Designing an antibody Fv against an ACT domain-containing protein

The target is an ACT domain-containing protein from Phycisphaerae: MFNIDTCTVYNFHLPDHPGVLLAFANRLRTADIPLKALWAQGKSKVDARIRCIPERDPQFRDFAQSAELELNEEIVVYITAIDSGGEFHKLLERIASANININEMQAVNFGGETGWMIWTDEEQIEPLIESIR

The starting Fv, numbered sequentially along each chain, is: VH: EVQLQESGPSLVKPSQTLSLTCSVTGDKLKGQDWSWIRKFPGNKLEYMGYIYNKYNTYYHPSLKSRISITRDTSKNQYYLQLNSVTTEDTATYYCARLGLGYWGQGTSVTVSS VL: DIVLTQSPATLSVTPGDSVSLSCRASQSVSKFLHWYQQKSHESPRLLIKYASESMSGIPSRFSGSGSGTDFTLSINSVETEDFGMYFCQQSFDDPSTFGGGTKLEIK

Predicted starting complex, target first:
Amino acid sequence: MFNIDTCTVYNFHLPDHPGVLLAFANRLRTADIPLKALWAQGKSKVDARIRCIPERDPQFRDFAQSAELELNEEIVVYITAIDSGGEFHKLLERIASANININEMQAVNFGGETGWMIWTDEEQIEPLIESIR
Amino acid sequence: EVQLQESGPSLVKPSQTLSLTCSVTGDKLKGQDWSWIRKFPGNKLEYMGYIYNKYNTYYHPSLKSRISITRDTSKNQYYLQLNSVTTEDTATYYCARLGLGYWGQGTSVTVSS
Amino acid sequence: DIVLTQSPATLSVTPGDSVSLSCRASQSVSKFLHWYQQKSHESPRLLIKYASESMSGIPSRFSGSGSGTDFTLSINSVETEDFGMYFCQQSFDDPSTFGGGTKLEIK
């Protein structure tokens, strides 16, 4: 059985040099801002792309404004299930049957529960949610 | 400078739906949190909820079954809909950009037969 | 829900007095505690954000302190324009909640 929701992935840029992620993490700790997820990717010799999902979006957005981070946002369909086998295949069958194009997907399994994050075009978010319900 | 202005009826009958509009000038709705707060007789404030976008909203649990907060970025307005009102919903209603301390002037709504 | 208890409910003072208004949270809200002033027929005015950060344009006689569960708004040398209602608000956890208010009135 799939549990389905939406979440916002916030992305922004930091200078790409040693210690920048630690400095960012220290700022989050000082502000008491917990995250659910964090991705950091070096894009160039001077630029790193950070993507994150905060535990509480308004706290993070207020922190980001105070820290003068230029946020961009992506709406992601977030799906969870106890994956005993075959749930991923069932998920993909539903998406394909609804003619949904997956732009990006990430999947993580912890303790027998799997979470899938699916990026699609904005106009396809509602059709995607309906295809899984 | 950001300005918020509530508009809507001042009198609503029990069991009807209260609908309010917040008109925002001086900033765009997109990318910001927009809240509704109400103040009851006796000076009690209640946070009702917020909208950030269509997929990122929050509603107070006691109101969740009958509240809706929506927005129209083309009109730079956001809305409160509260269904099945009772006399206990009589309050002054404020729209607000809380993180920056911007509030509308408030609109008084009485729920009465 | 996190309950904020403000005390006293009413504080009667003479202009020039220094006062402290208390806000106690039912559980830790870290520093996510904010103070508002609301005068008759006006919208709330944000004074202090994050327990102790004064908003731009707020007179220096207002200051905030505390973290966790105990918070204080201090007004050094109350002026006649300061009389009105004062509310605390927590933004640590949903739903955000307000205290019951303290009325600051002339003695």
């Amino acid at each position: 059985m799939f549990n389905i929701d939406t979440c916002t992935v916030y992305n922004f840029h930091l200078p790409d040099h040693p210690g920048v992620l630690l400095a960012f993490a220290n700022r989050l700790r000082t502000a008491d801002i917990p995250l659910k997820a964090l991705w950091a990717q070096g894009k160039s010799k001077v630029d790193a792309r950070i993507r994150c999902i905060p535990e509480r979006d308004p706290q993070f957005r207020d922190f980001a404004q105070s820290a003068e981070l230029e946020l961009n946002e992506e709406i992601v369909v977030y799906i969870t299930a106890i994956d005993s086998g075959g749930e991923f295949h069932k998920l993909l069958e539903r998406i394909a049957s609804a003619n949904i194009n997956i732009n990006e997907m990430q999947a993580v399994n912890f303790g027998g529960e799997t979470g899938w994050m699916i990026w699609t075009d904005e106009e396809q978010i509602e059709p995607l949610i309906e295809s899984i319900r | 400078e950001v300005q918020l202005q509530e508009s809507g009826p001042s009198l609503v009958k029990p069991s009807q739906t209260l609908s309010l509009t917040c008109s925002v000038t001086g900033d765009k709705l997109k990318g910001q949190d927009w809240s509704w707060i109400r103040k009851f007789p006796g000076n009690k404030l209640e946070y009702m909820g917020y909208i950030y976008n269509k997929y990122n909203t929050y509603y107070h649990p006691s109101l969740k079954s009958r509240i809706s907060i929506t927005r129209d970025t083309s009109k730079n307005q956001y809305y409160l809909q509260l269904n099945s009102v009772t006399t206990e919903d009589t309050a002054t209603y404020y729209c607000a950009r809380l993180g920056l301390g911007y509030w509308g002037q408030g609109t008084s709504v009485t729920v009465s037969s | 829900d996190i309950v904020l208890t403000q005390s006293p409910a009413t504080l009667s003072v003479t202009p020039g007095d220094s006062v402290s208004l208390s806000c106690r949270a039912s559980q830790s809200v870290s520093k996510f505690l904010h103070w508002y002033q609301q005068k008759s027929h006006e919208s709330p005015r944000l004074l202090i954000k994050y327990a102790s950060e004064s908003m731009s344009g707020i007179p220096s006689r207002f200051s905030g302190s505390g973290s966790g569960t105990d918070f204080t708004l201090s007004i050094n040398s109350v002026e006649t324009e300061d009389f009105g209602m004062y509310f605390c608000q927590q933004s640590f956890d949903d739903p955000s909640t307000f205290g019951g208010g303290t009325k600051l009135e002339i003695k």

All structures and binding effects described here are computed, and none has been measured.

Light-chain K49, a framework residue, forms a salt bridge with D62 on a target helix. Could K49->Y weaken the interaction? Yes, predicted binding is far weaker, so the starting design remains the reference, the best so far. The altered Fv cannot be placed reliably on the target. A likely reason is that neutral tyrosine cannot replace the positive charge that lysine offers the aspartate.

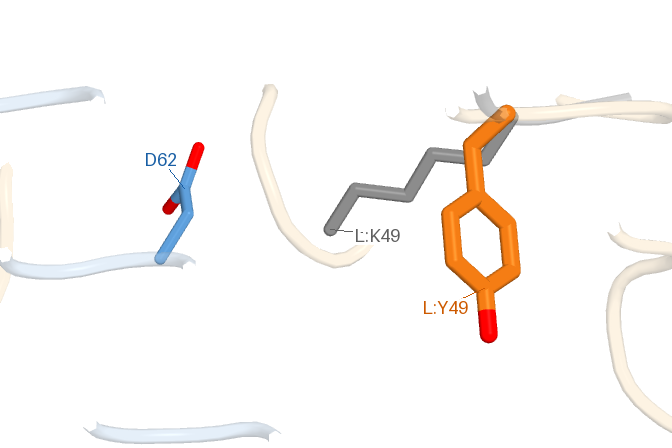
Light-chain K49->Y is shown beside target D62, with the old side chain in gray, the new one in orange and the target in blue. Here and below, any dashes link polar atoms that lie close in one sampled model; the text counts only contacts that most of the models share.

Heavy-chain Y52 in CDR-H2 rests against target Y10, R61 and E73 and hydrogen-bonds to E73. Is Y52->H an upgrade? Yes, it is a predicted upgrade, and this design becomes the reference. Histidine gives up target Y10 but keeps the other contacts, including the hydrogen bond. The smaller, polar ring may fit more comfortably beside the charged arginine and glutamate.

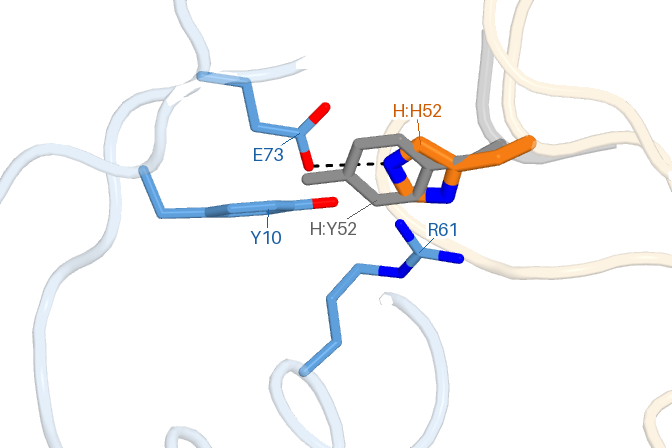
Heavy-chain Y52->H is shown with target Y10, R61 and E73.

Heavy-chain G99 in CDR-H3 has no consistent contact with the target. With G99->S, would you expect a stronger or weaker binder? The prediction is stronger, and the change is carried forward. Serine only grazes target D62, which hardly explains the gain. It may also steady the loop, since it allows fewer backbone shapes than glycine.

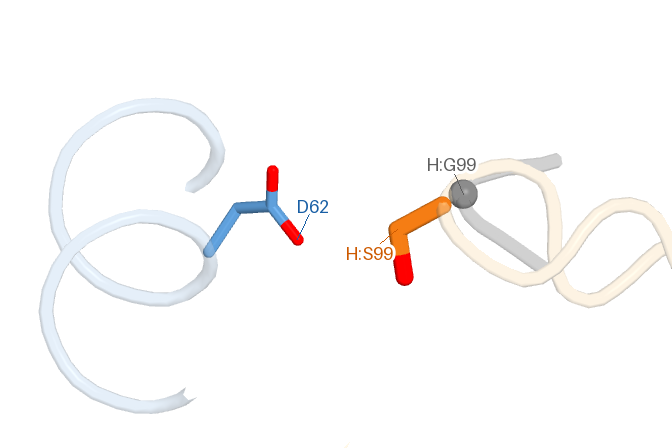
Heavy-chain G99->S appears near target D62.

Heavy-chain D33 in CDR-H1 forms a salt bridge with target R61, light-chain K31 in CDR-L1 lies against target A31, and light-chain D93 in CDR-L3 pairs with target R56. Should you worry about combining heavy-chain D33->W with light-chain K31->N and D93->V? Yes, binding is predicted to worsen greatly, and the reference stands. No dependable bound arrangement emerges. Removing acidic partners from both arginines is a plausible cause, as is the bulk of tryptophan, but the changes cannot be judged separately.

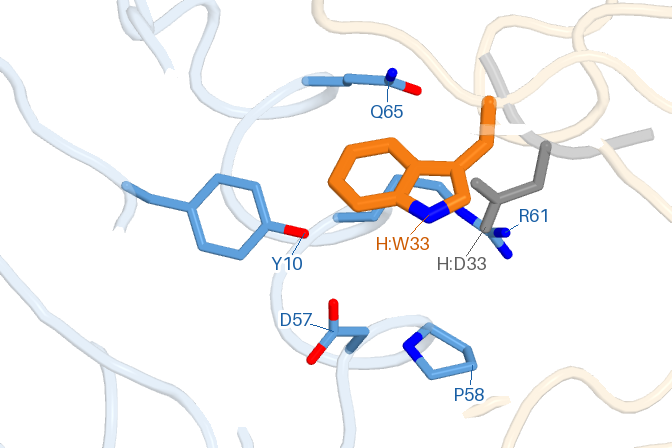
Heavy-chain D33->W is shown with target Y10, D57, P58, R61 and Q65.

In CDR-H2, heavy-chain N56 hydrogen-bonds to target T8 and D57, while heavy-chain T57 makes no lasting contact. Light-chain D94 in CDR-L3 forms a salt bridge with target R56. Is a design with heavy-chain N56->E and T57->I plus light-chain D94->Y predicted to strengthen or weaken binding? It is predicted to strengthen it, and all three changes enter the reference.

The new glutamate forms a salt bridge with target R61, although it also sits near the like charge of target D57. The tyrosine leans on target P58, and the isoleucine has no steady partner. Elsewhere, light-chain K31 gains a hydrogen bond to the backbone of target T30. The new charge pair and ring packing may outweigh the lost contacts, but this design alone cannot divide the credit.

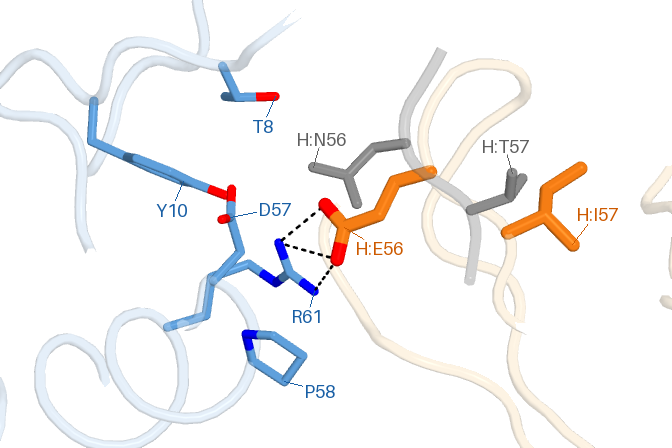
Heavy-chain N56->E and T57->I are shown with target T8, Y10, D57, P58 and R61.

Light-chain M55 in CDR-L2 makes no regular contact with the target. Could M55->L weaken the interaction? That is unlikely; predicted binding stays similar, and the reference keeps methionine. Leucine does not engage the target either, so exchanging these hydrophobic side chains seems to matter little.

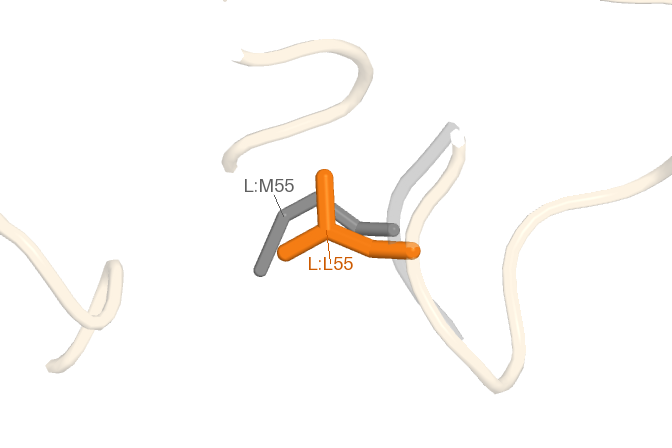
Light-chain M55->L is shown with no target residue close enough to draw.

In CDR-H2, heavy-chain K54 pairs with target E126, and heavy-chain E56 pairs with target R61 near D57. The backbone of light-chain F92 in CDR-L3 hydrogen-bonds to target R56 and Q59. Is heavy-chain K54->G and E56->P together with light-chain F92->L an upgrade? No, it is a large predicted downgrade and is set aside. The modelled complex is too uncertain to reveal new contacts. Two side chains that formed salt bridges are gone, and glycine and proline could reshape CDR-H2, though no single change can be blamed.

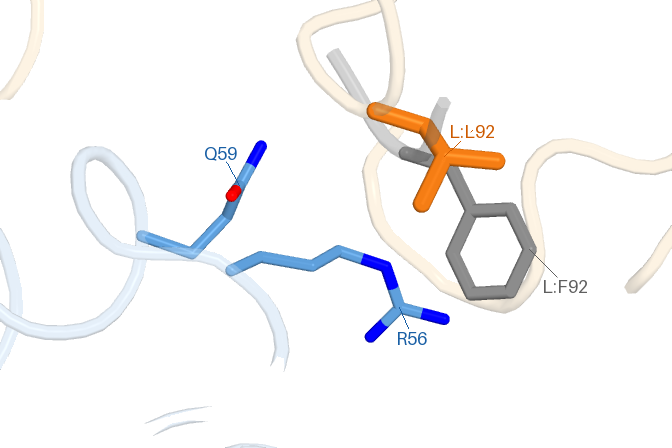
Light-chain F92->L appears with target R56 and Q59.

In CDR-L1, light-chain S30 hydrogen-bonds to target D32, light-chain K31 bonds to the backbone of target T30, and light-chain F32 lies against target D32, I33 and Q59. With S30->L, K31->I and F32->M together, would you expect a stronger or weaker binder? The prediction is much weaker, so the reference is unchanged.

Leucine meets target D32 without a hydrogen bond, isoleucine holds no contact, and methionine only brushes target A31 and I33. Heavy-chain L100 gains packing against target Q65, apparently too little to compensate. Taken as a group, the changes suggest that this patch favors polar groups and an aromatic ring over a uniformly greasy surface.

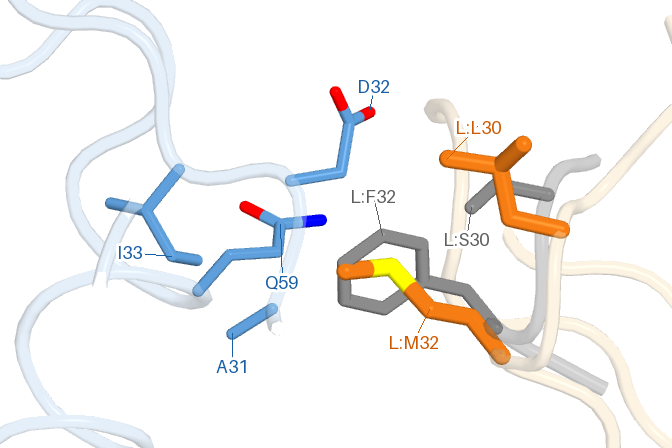
Light-chain F32->M and S30->L are shown with target A31, D32, I33 and Q59.

Heavy-chain E56 sits near both an attractive partner, target R61, and a repulsive one, target D57. Should you worry that E56->N, restoring the starting residue, might harm binding? Yes, binding is predicted to worsen, and glutamate stays. Asparagine makes only faint contact with target T8, Y10, D57 and R61, and light-chain K31 loses its bond to the target T30 backbone. This single reversal suggests that the salt bridge is worth the nearby repulsion.

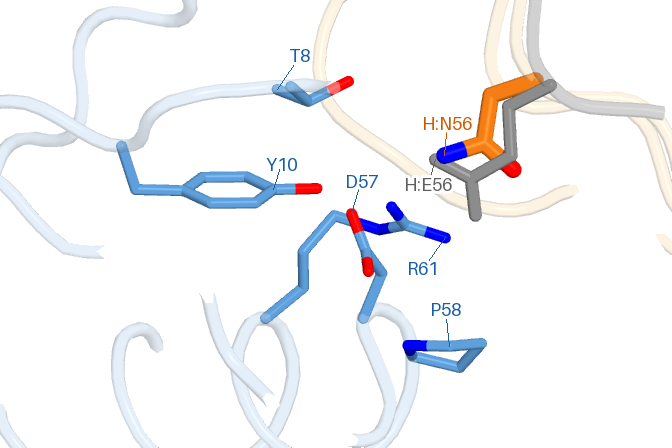
Heavy-chain E56->N appears among target T8, Y10, D57, P58 and R61.

Light-chain D93 pairs with target R56 in the starting design but has no steady partner in the current reference. Is D93->E predicted to strengthen or weaken binding? Neither; predicted binding stays about the same, and the change is not kept. Glutamate preserves the charge and adds reach, yet it finds no lasting contact either.

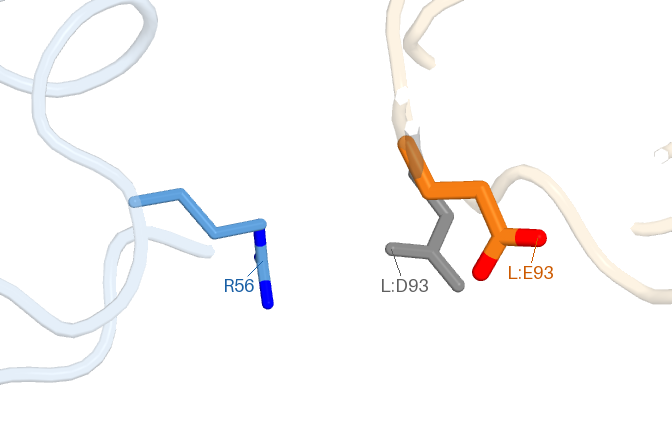
Light-chain D93->E is shown near target R56.

Light-chain P95 in CDR-L3 has no consistent contact with the target. Could P95->V weaken the interaction? That is unlikely; it is expected to strengthen it, and this design becomes the reference.

Valine itself does not engage the target, but neighboring light-chain Y94 now lies against target R56 and hydrogen-bonds to both the backbone and side chain of target D57. Meanwhile, heavy-chain Y50 leaves target P58, light-chain F32 leaves target I33, and light-chain S91 loses its backbone bond to target Q59. Removing proline's constraint may let the loop present its tyrosine better, showing how a residue can matter through its neighbor.

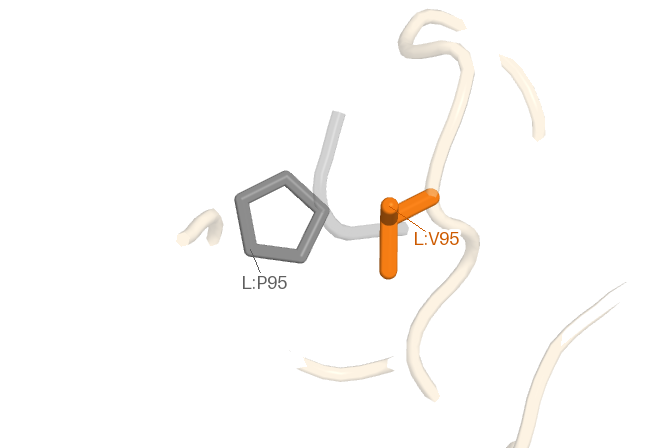
Light-chain P95->V is shown with no target residue near enough to include.

Heavy-chain H52 rests against target R61 and E73 and hydrogen-bonds to the latter. Is H52->E an upgrade? No, it is a severe predicted downgrade, and histidine is retained. The Fv has no trustworthy placement, so the reason must be inferred. Tyrosine and histidine both offer a ring and can donate a hydrogen bond to target E73, whereas glutamate has no ring and would confront it with another negative charge.

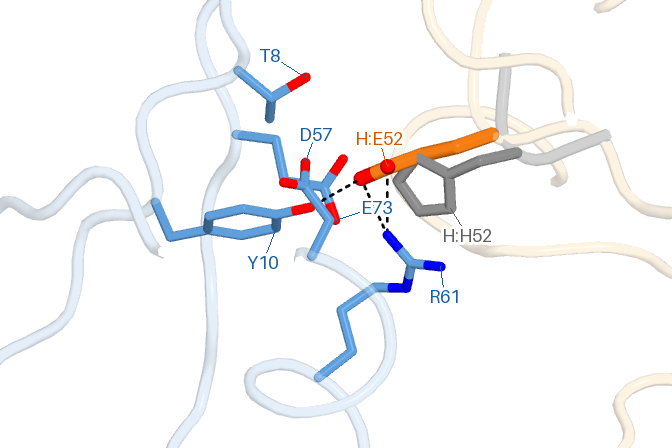
Heavy-chain H52->E is shown with target T8, Y10, D57, R61 and E73.

Heavy-chain E56 still forms its salt bridge with target R61, close to target D57. With E56->L, would you expect a stronger or weaker binder? The prediction is far weaker, and the reference keeps glutamate. Leucine rests against target D57. Heavy-chain Y50 regains target P58, and light-chain S91 and F92 regain backbone bonds to target Q59 and R56, respectively. Those contacts do not rescue the design. Like asparagine, leucine lacks the charge to pair with arginine, and it may pay a further price for covering an aspartate with a nonpolar group.

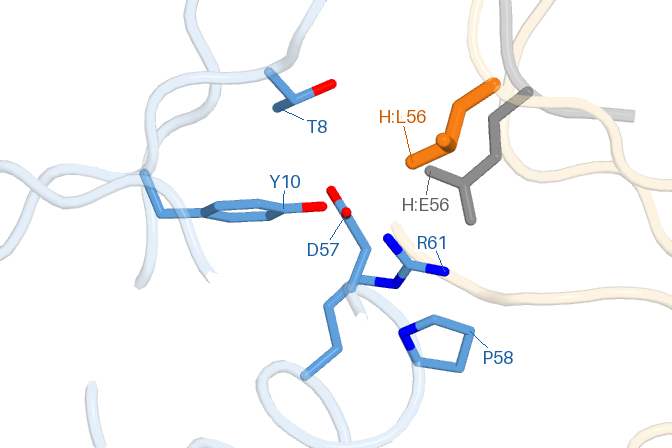
Heavy-chain E56->L appears among target T8, Y10, D57, P58 and R61.

Heavy-chain Q32 in CDR-H1 just brushes target Q65. Should you worry that Q32->R might harm binding? No, it seems to leave predicted binding alone, and the reference stays as it is. Arginine makes the same glancing contact, so its added length and charge appear to find no use here.

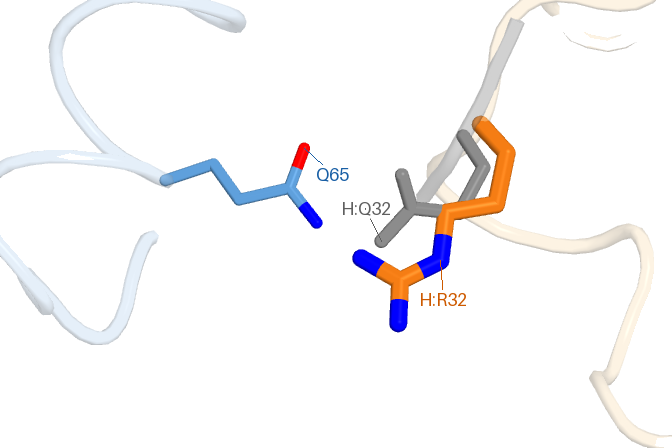
Heavy-chain Q32->R is shown beside target Q65.

Heavy-chain R97 in CDR-H3 hydrogen-bonds to target Q65 in the starting design but only grazes it in the reference. Is R97->K predicted to strengthen or weaken binding? Neither; the prediction is about the same, and arginine stays. Lysine keeps the positive charge and loses the faint contact, which probably contributes little.

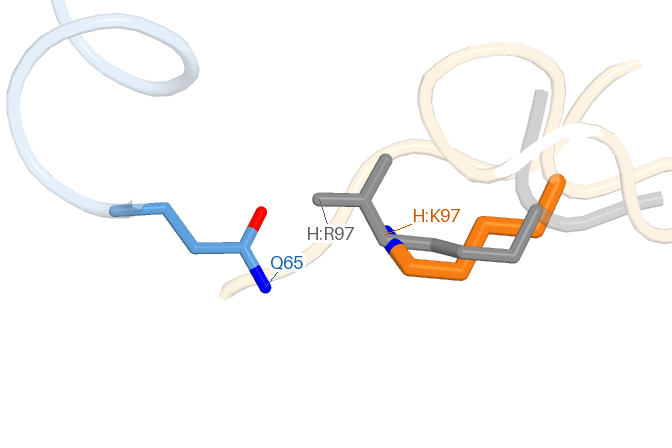
Heavy-chain R97->K appears with target Q65.

Light-chain Y94 lies across target R56, D57 and P58 and hydrogen-bonds to the backbone and side chain of D57. Could Y94->D, a return to the starting residue, weaken the interaction? Yes, it is predicted to weaken it, so tyrosine is kept. Aspartate only skims target R56, without recovering its original salt bridge, while heavy-chain Y50 returns to target P58. In this version of the loop, a ring with a hydroxyl seems to offer more than a short acidic side chain.

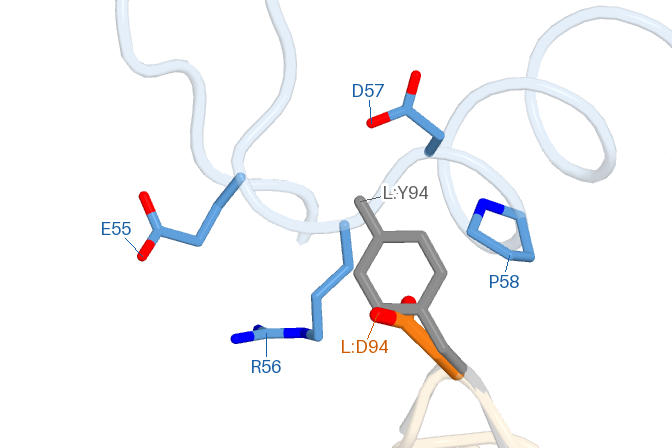
Light-chain Y94->D is shown with target E55, R56, D57 and P58.

Light-chain K31 hydrogen-bonds to the backbone of target T30 and rests against target A31. Is K31->Q an upgrade? No, the prediction is more of a sidegrade, and lysine remains. Glutamine makes only light contact with target T30, A31 and D32, which suggests that neither lysine's charge nor its hydrogen bond is essential.

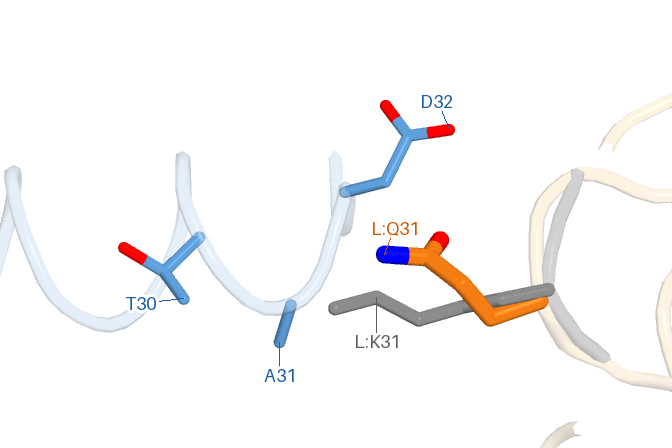
Light-chain K31->Q appears with target T30, A31 and D32.

The best design overall carries heavy-chain Y52->H, N56->E, T57->I and G99->S with light-chain D94->Y and P95->V. It is predicted to bind far better than the starting design, and its interface is modelled with confidence.

Its sequence is: VH: EVQLQESGPSLVKPSQTLSLTCSVTGDKLKGQDWSWIRKFPGNKLEYMGYIHNKYEIYYHPSLKSRISITRDTSKNQYYLQLNSVTTEDTATYYCARLSLGYWGQGTSVTVSS VL: DIVLTQSPATLSVTPGDSVSLSCRASQSVSKFLHWYQQKSHESPRLLIKYASESMSGIPSRFSGSGSGTDFTLSINSVETEDFGMYFCQQSFDYVSTFGGGTKLEIK

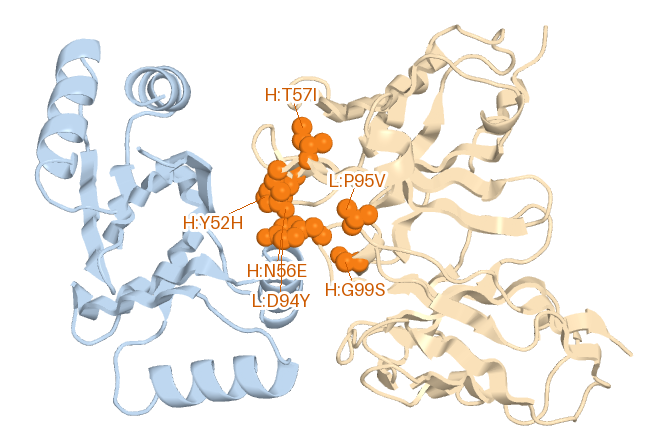
The whole final complex is shown with the target in pale blue, the binder in pale orange and the side chains that differ from the start as orange spheres.

The predictions favor a binder that matches the charges on the target helix around R61 and D62. Acidic heavy-chain D33 and E56 pair with target R61, while light-chain K49 supplies a positive charge and light-chain Y50 a hydrogen bond to target D62. At heavy-chain position 52, they favor a small polar ring that can bond to target E73. At light-chain position 94, they favor tyrosine across target R56, D57 and P58, with valine rather than proline next to it. Serine is preferred to glycine at heavy-chain position 99, while the contribution of heavy-chain I57 is never isolated.

The modelled interface also uses heavy-chain Y55 against target T6, I75, I125 and E126, light-chain S30 at target D32, and light-chain F32 and F92 around target Q59, although none is changed alone. The predictions argue against replacing light-chain K49 or heavy-chain E56 with a neutral residue, placing an acid beside target E73, or making the contacting stretch of CDR-L1 wholly hydrophobic.